Redesigning a minibinder against HypA, swap by swap

The target is the hydrogenase maturation nickel metallochaperone HypA from the Parcubacteria group: MHDLHAADLILKLVLSKANENKLLAVKKIVLELGSVIEHGAAINPDNLAFNIKLLARSTPARNAEIVIKPAAGNSWKLAEIEGD

The starting binder has 94 residues: STEAALDRLEEFDPELADDVRQLIESNGWTVELTTRVRFDADEDDDDEDYTYTRTFRLFDPNGNLRGTIIAVESRSDDDVERYIEFDLDDDDDD

Backbone model:
């Protein structure tokens, strides 16, 4: 399981926030990831990061560093973006 | 670009932006801006709560960092709080 659904939602949110904040490029994405269940299994942070990078290839976030912090609970949260 | 960065600083503090513009023009310095947006609300809230940190780095013509201006803007509901911190290089190396 490649966790593509969560990666897609996260990338769309990142790009929306970047546009709202007039960032032409996203250099860093910080996520907080709890025990999110997708297709019967908890999302693996490394797989999530890989899928976000894959989906971001044709976007302003194509070169972003992705940092995933563990979190309590059963959800994910976009904590921070950095760009110019 | 230096001009875009100064425009952002002017929106925050026009008098400081004028002083910085004069400083960089007199010395041939450049300004580099990095914007960090931290989202302070959890996923259940609107995205009205945020902290923007704009870091302006001033470089001399040789590429040496001569100063940093950090402009912070925080929004919470209808309130906006603003704060500037700066650390400009002075000649006193004691």
């Amino acid at each position: 399981m490649h966790d593509l659904h969560a990666a897609d939602l996260i990338l769309k949110l990142v790009l929306s926030k970047a546009n709202e904040n007039k960032l032409l490029a996203v250099k860093k994405i910080v996520l907080e990831l709890g025990s999110v269940i997708e297709h019967g299994a908890a999302i693996n942070p490394d797989n999530l990061a890989f899928n976000i990078k894959l989906l971001a290839r044709s976007t302003p976030a194509r070169n972003a560093e992705i940092v995933i912090k563990p979190a309590a609970g059963n959800s994910w949260k976009l904590a921070e973006i950095e760009g110019d | 670009s230096t001009e875009a960065a100064l425009d952002r600083l002017e929106e925050f503090d026009p008098e400081l932006a004028d002083d910085v513009r004069q400083l960089i023009e007199s010395n041939g310095w450049t300004v580099e801006l990095t914007t960090r947006v931290r989202f302070d609300a959890d996923e259940d809230d609107d995205d009205e709560d945020y902290t923007y940190t704009r870091t302006f780095r001033l470089f001399d013509p040789n590429g040496n960092l001569r100063g940093t201006i950090i402009a912070v803007e925080s929004r919470s509901d209808d309130d906006v709080e603003r704060y500037i911190e700066f650390d400009l290089d002075d000649d006193d190396d004691d």

The site combines a target strand, L78 to G83, with helix residues K17 and N21 and the adjoining loop. The binder's first strand lies alongside, with T35, V37 and F39 making backbone hydrogen bonds to target G83, I81 and A79. Every structure and outcome here is computed, and none is measured. Each step is compared with the parent sequence, the best design so far, and swaps always refer to the binder.

The first step, D47G with Y52R, gives a large gain in predicted affinity. Loop residue 47 gives up a salt bridge to target K17 but escapes the like charge of target E20. On the second strand, R52 hydrogen-bonds to and packs against target N21, as tyrosine did. Binder R8, R38 and R54 also gain contacts with target K22, E80 and the N21 backbone, respectively, suggesting a better overall fit. This becomes the parent sequence.

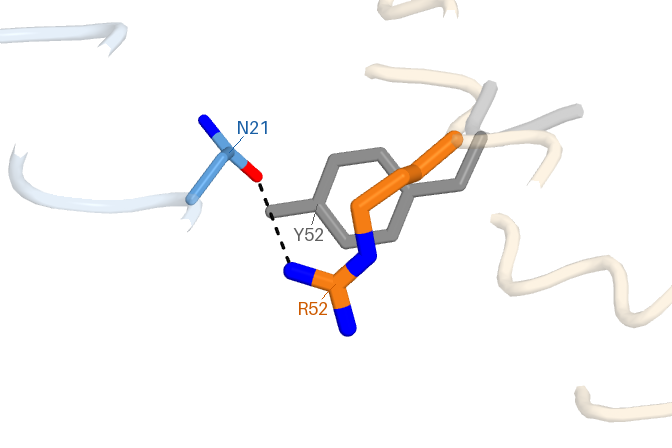
Y52R beside target N21, with the old side chain gray, the new one orange and target residues blue. The close-ups each come from a single predicted structure, whose polar contacts are dashed; only those that persist from model to model count as bonds in the text.

With D18A and A41T, the modelled complex holds about as well as before. Position 18, in the second helix, has no steady target contact, and loop position 41 only grazes target K77 with either side chain. Neither swap is kept.

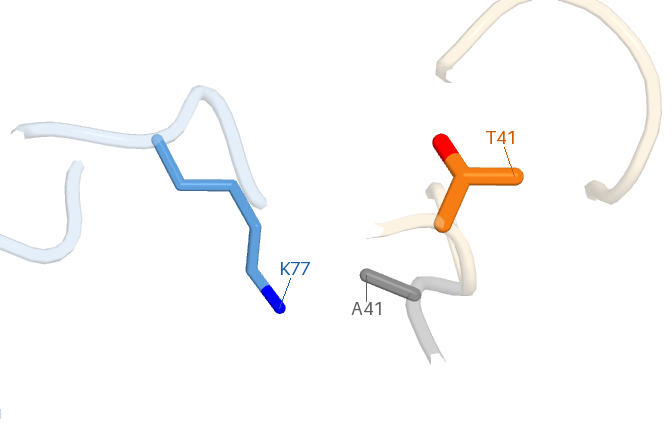
A41T near target K77.

Modelling R36E with R52H suggests far poorer binding. No reliable pose emerges. First-strand R36 forms salt bridges with target E80 and E82 in the parent sequence, so glutamate there would probably be repelled. The shorter histidine may also miss target N21.

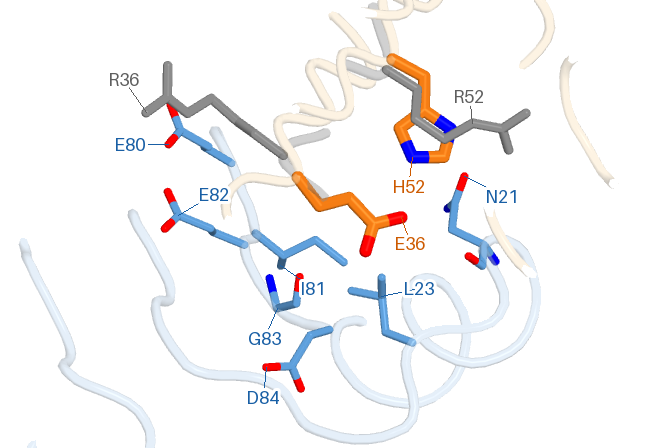
R36E and R52H laid onto the earlier pose, near target N21, E80 and E82.

The effect of E15A and F39W on predicted engagement is negligible. Helix position 15 stays off the interface. W39 keeps phenylalanine's backbone bond and its packing against target K17, L78, E80 and I81, and adds packing on A79. A larger aromatic ring seems to fit without benefit, so the parent sequence stays.

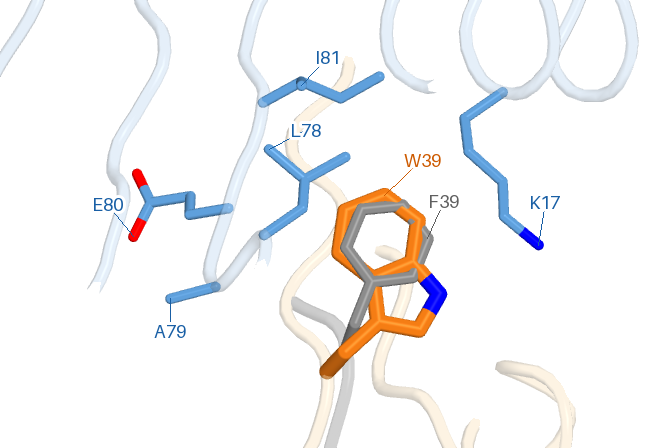
F39W among target K17 and L78 to I81.

R8Q with R38P brings a large loss of predicted affinity. The model finds no dependable pose. The swaps remove the first-helix arginine resting on target K22 and the strand arginine paired with target E80. Proline also lacks an amide hydrogen and may distort the binding strand.

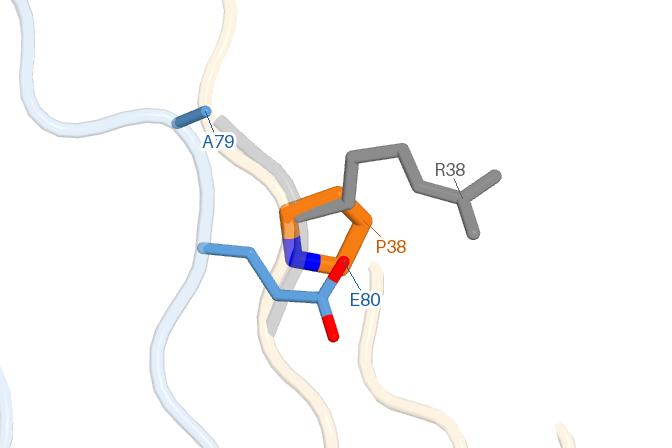
R38P beside target A79 and E80.

Owing to R8E and R52Q, the modelled complex weakens. Glutamate might seem a natural partner for target K22, yet it hardly reaches it. Q52 keeps the hydrogen bond to target N21 but loses the packing, and binder R54 releases the N21 backbone. Close packing may matter more here than matching charges.

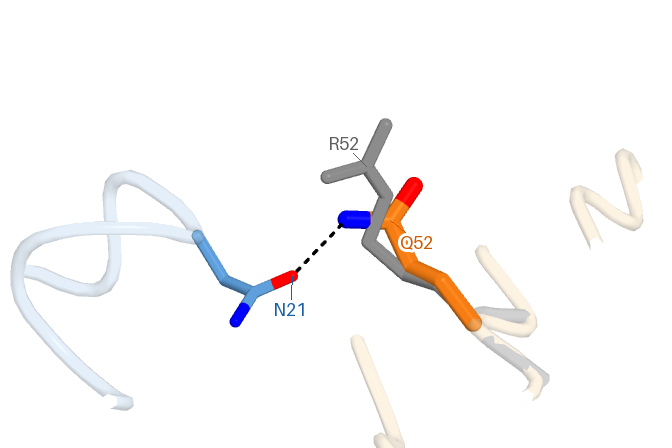
R52Q beside target N21.

Evaluating R8D with T35H suggests much poorer binding. The short aspartate loses touch with target K22, and binder R54 again loses its bond to target N21. H35 retains threonine's contacts with target L23 and G83, though its bulk could shift the strand. Either swap could be responsible.

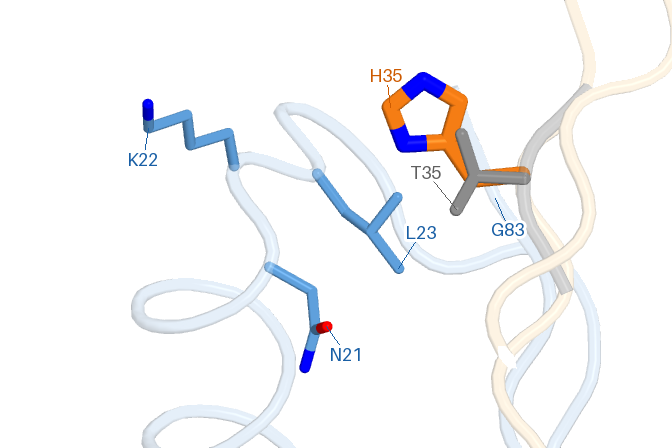
T35H near target N21, K22, L23 and G83.

For L16V and T35A, predicted engagement improves. Position 16, in the second helix, has no steady target contact before or after. A35 stops packing against target L23 but keeps the backbone bond to target G83. The contacts do not explain the gain, though a smaller side chain may let the strands settle together. Both swaps join the parent sequence.

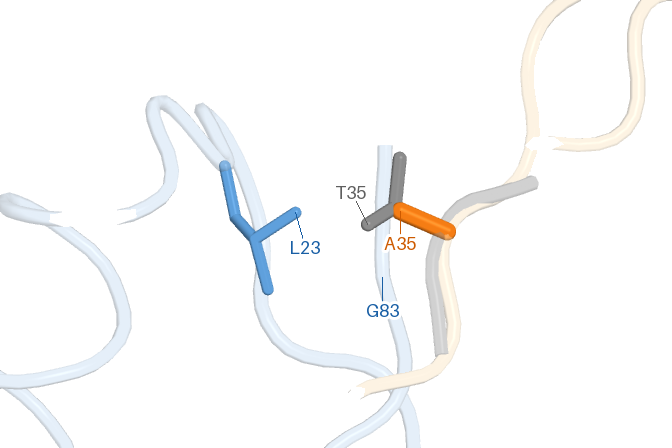
T35A beside target L23 and G83.

A35E with R38V produces a steep drop in predicted affinity. E35 restores packing on target L23, but puts a charge against that nonpolar side chain. V38 still touches target E80, without arginine's complementary charge. Both are plausible costs, even though no contact disappears.

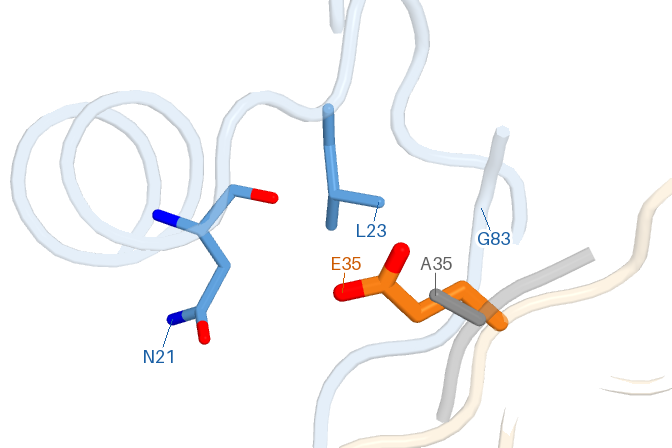
A35E near target N21, L23 and G83.

With R8Y and V37E, the modelled complex weakens sharply. Its pose is uncertain. In the parent sequence, V37 nestles against target N21 and I81, where burying a carboxylate would probably be expensive. Losing arginine beside target K22 may contribute too.

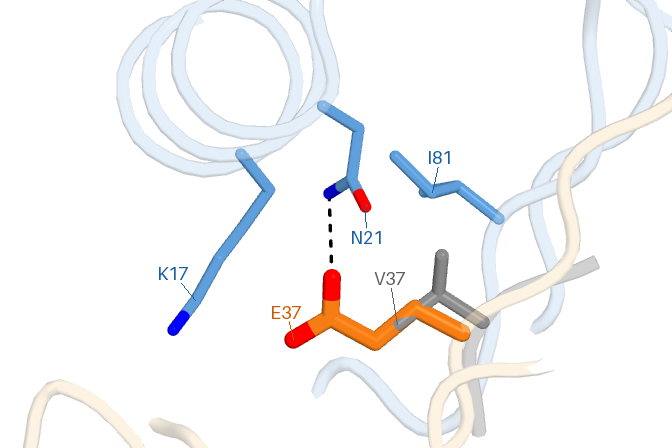
V37E near target K17, N21 and I81.

Modelling T34G with R36Q points to far poorer binding. G34 loses threonine's packing on target E82 and merely brushes G83. Q36 hydrogen-bonds to target E80 and packs against E80 and E82, but leaves this acidic patch with less positive charge opposite it. Glycine may also loosen the strand.

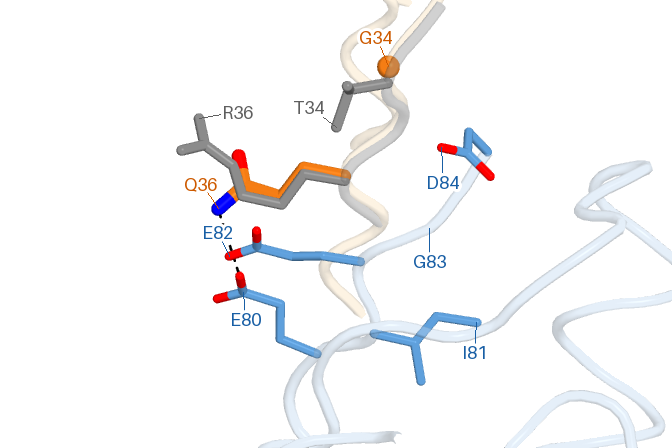
R36Q and T34G opposite target E80 to D84.

Under V37Y and F39L, predicted engagement falls greatly. Y37 extends its packing to target K17, while L39 stops packing on target A79, E80 and I81. Binder R52 loses its packing on target N21, and R54 its bond there. Binder D40 gains a salt bridge to target K77 but nears the like charge of target E32. Redistributing bulk apparently spoils the fit.

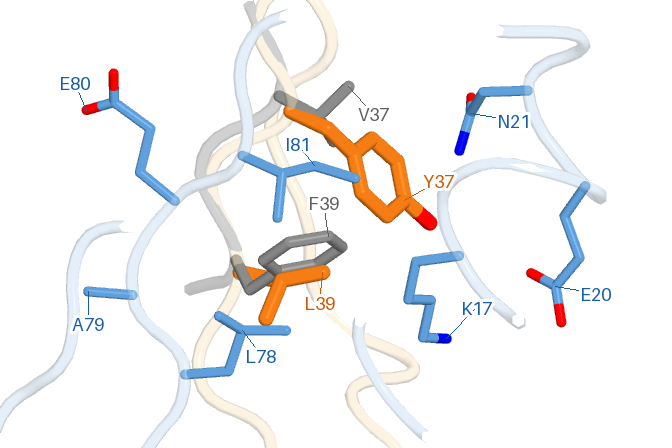
F39L and V37Y near target K17, N21 and L78 to I81.

L33I with V37A causes a large loss of predicted affinity. Strand position 33 skims target G83 and D84 either way. A37 keeps its backbone bond but no longer packs on target N21 and I81, probably leaving a gap. New contacts from binder D40 and A41 to target K77 and L78 do not compensate.

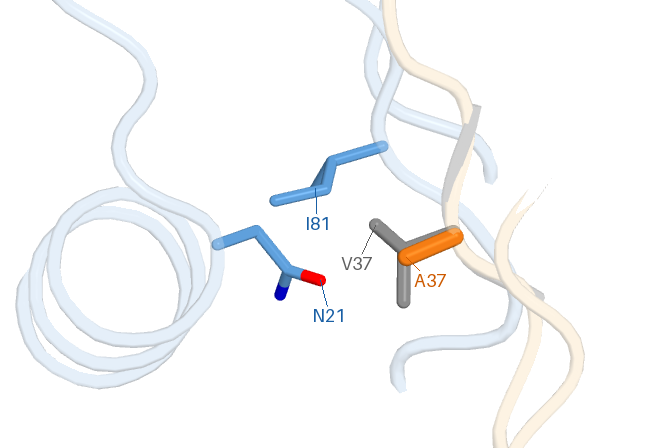
V37A beside target N21 and I81.

Owing to F39R and R52K, the modelled complex weakens greatly. The binder adopts a different pose: R39 touches target L23, abandoning phenylalanine's site and backbone bond, and K52 has no steady partner. Arginine likely suits the largely nonpolar patch by target L78 and I81 poorly, especially with positive K17 nearby.

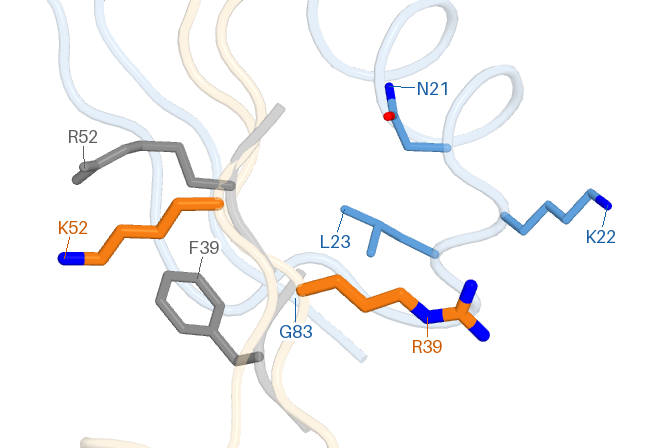
F39R and R52K, with the old binder laid onto the new pose, near target N21, K22, L23 and G83.

Evaluating A4R with I69V suggests better binding. From the first helix, where alanine made no steady contact, R4 reaches out to hydrogen-bond with the target K22 backbone and pack on target L24. Third-strand position 69 remains off the interface, so R4 is the likelier contributor, though it is not tested alone. Both swaps enter the parent sequence.

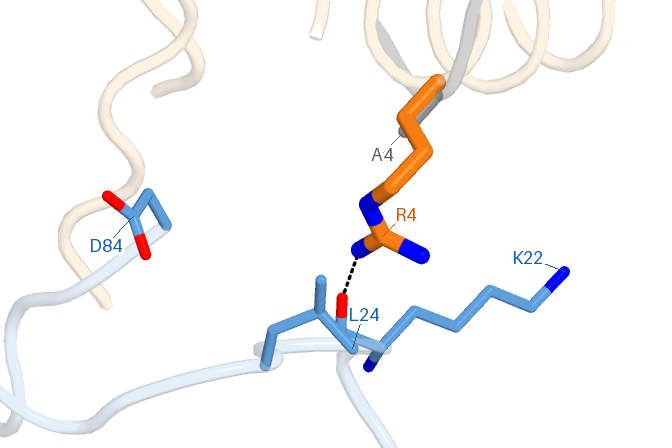
A4R near target K22, L24 and D84.

The effect of D7R and D45P on predicted engagement is minimal. Neither helix position 7 nor loop position 45 holds a target contact, before or after. A salt bridge appears between binder D42 and target K77 without evident benefit, and the parent sequence stands.

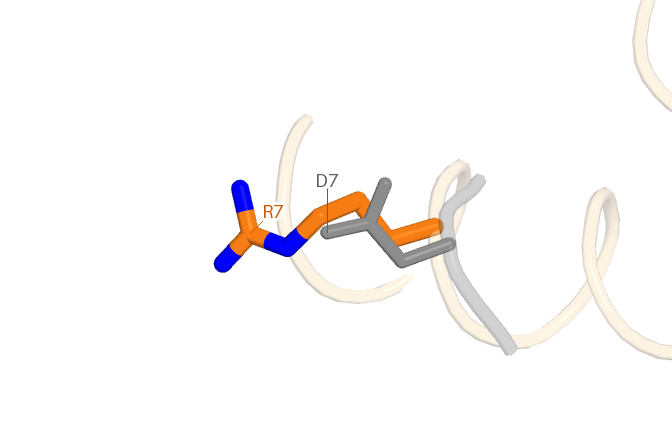
D7R, with no target residue close enough to draw.

A35H with R36L yields a large loss of predicted affinity. H35 presses against target N21 and L23, while L36 packs on target E80 and E82 but cannot balance their charge. Binder R8 and R54 lose their holds on target K22 and N21, suggesting that the added bulk displaces neighboring contacts.

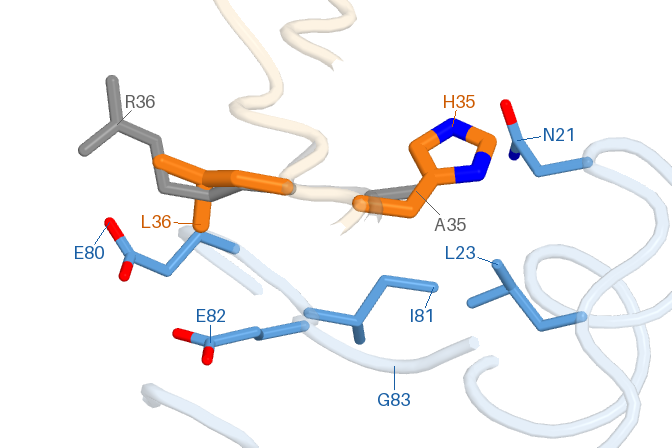
A35H and R36L near target N21, L23 and E80 to G83.

The best design carries A4R, L16V, T35A, D47G, Y52R and I69V. It has a confidently modelled interface and is predicted to bind far better than the start: STERALDRLEEFDPEVADDVRQLIESNGWTVELTARVRFDADEDDDGEDYTRTRTFRLFDPNGNLRGTVIAVESRSDDDVERYIEFDLDDDDDD

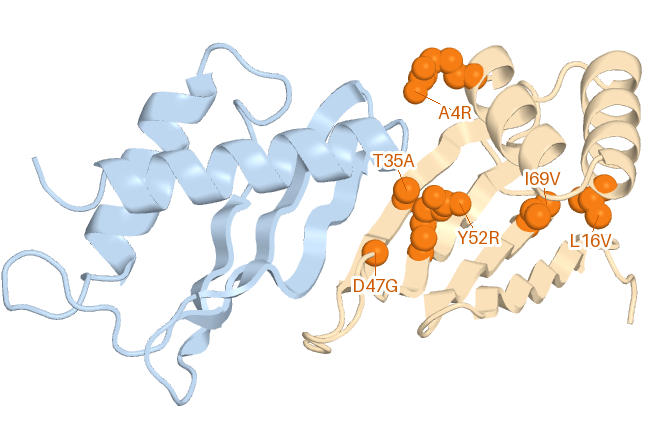
The final complex, with the target pale blue, the binder pale orange and changed side chains as orange spheres.

Since the swaps come in pairs, individual preferences are inferences. The predictions favor a binder strand paired with target A79, I81 and G83, with a small residue at 35, valine at 37 and a large aromatic, phenylalanine or tryptophan, at 39. Facing acidic target E80 and E82, they favor threonine at 34 and arginines at 36 and 38. Around target N21, K22 and L24, they favor long arginines at binder positions 4, 8, 52 and 54, which supply packing or hydrogen bonds, while binder E11 forms a salt bridge with target K22.

The predictions disfavor bulk at 35, charge at 37 or 39, resizing V37, glycine or proline in the binding strand, and replacing the interface arginines. Extra contacts with target K77 bring no evident predicted gain on their own.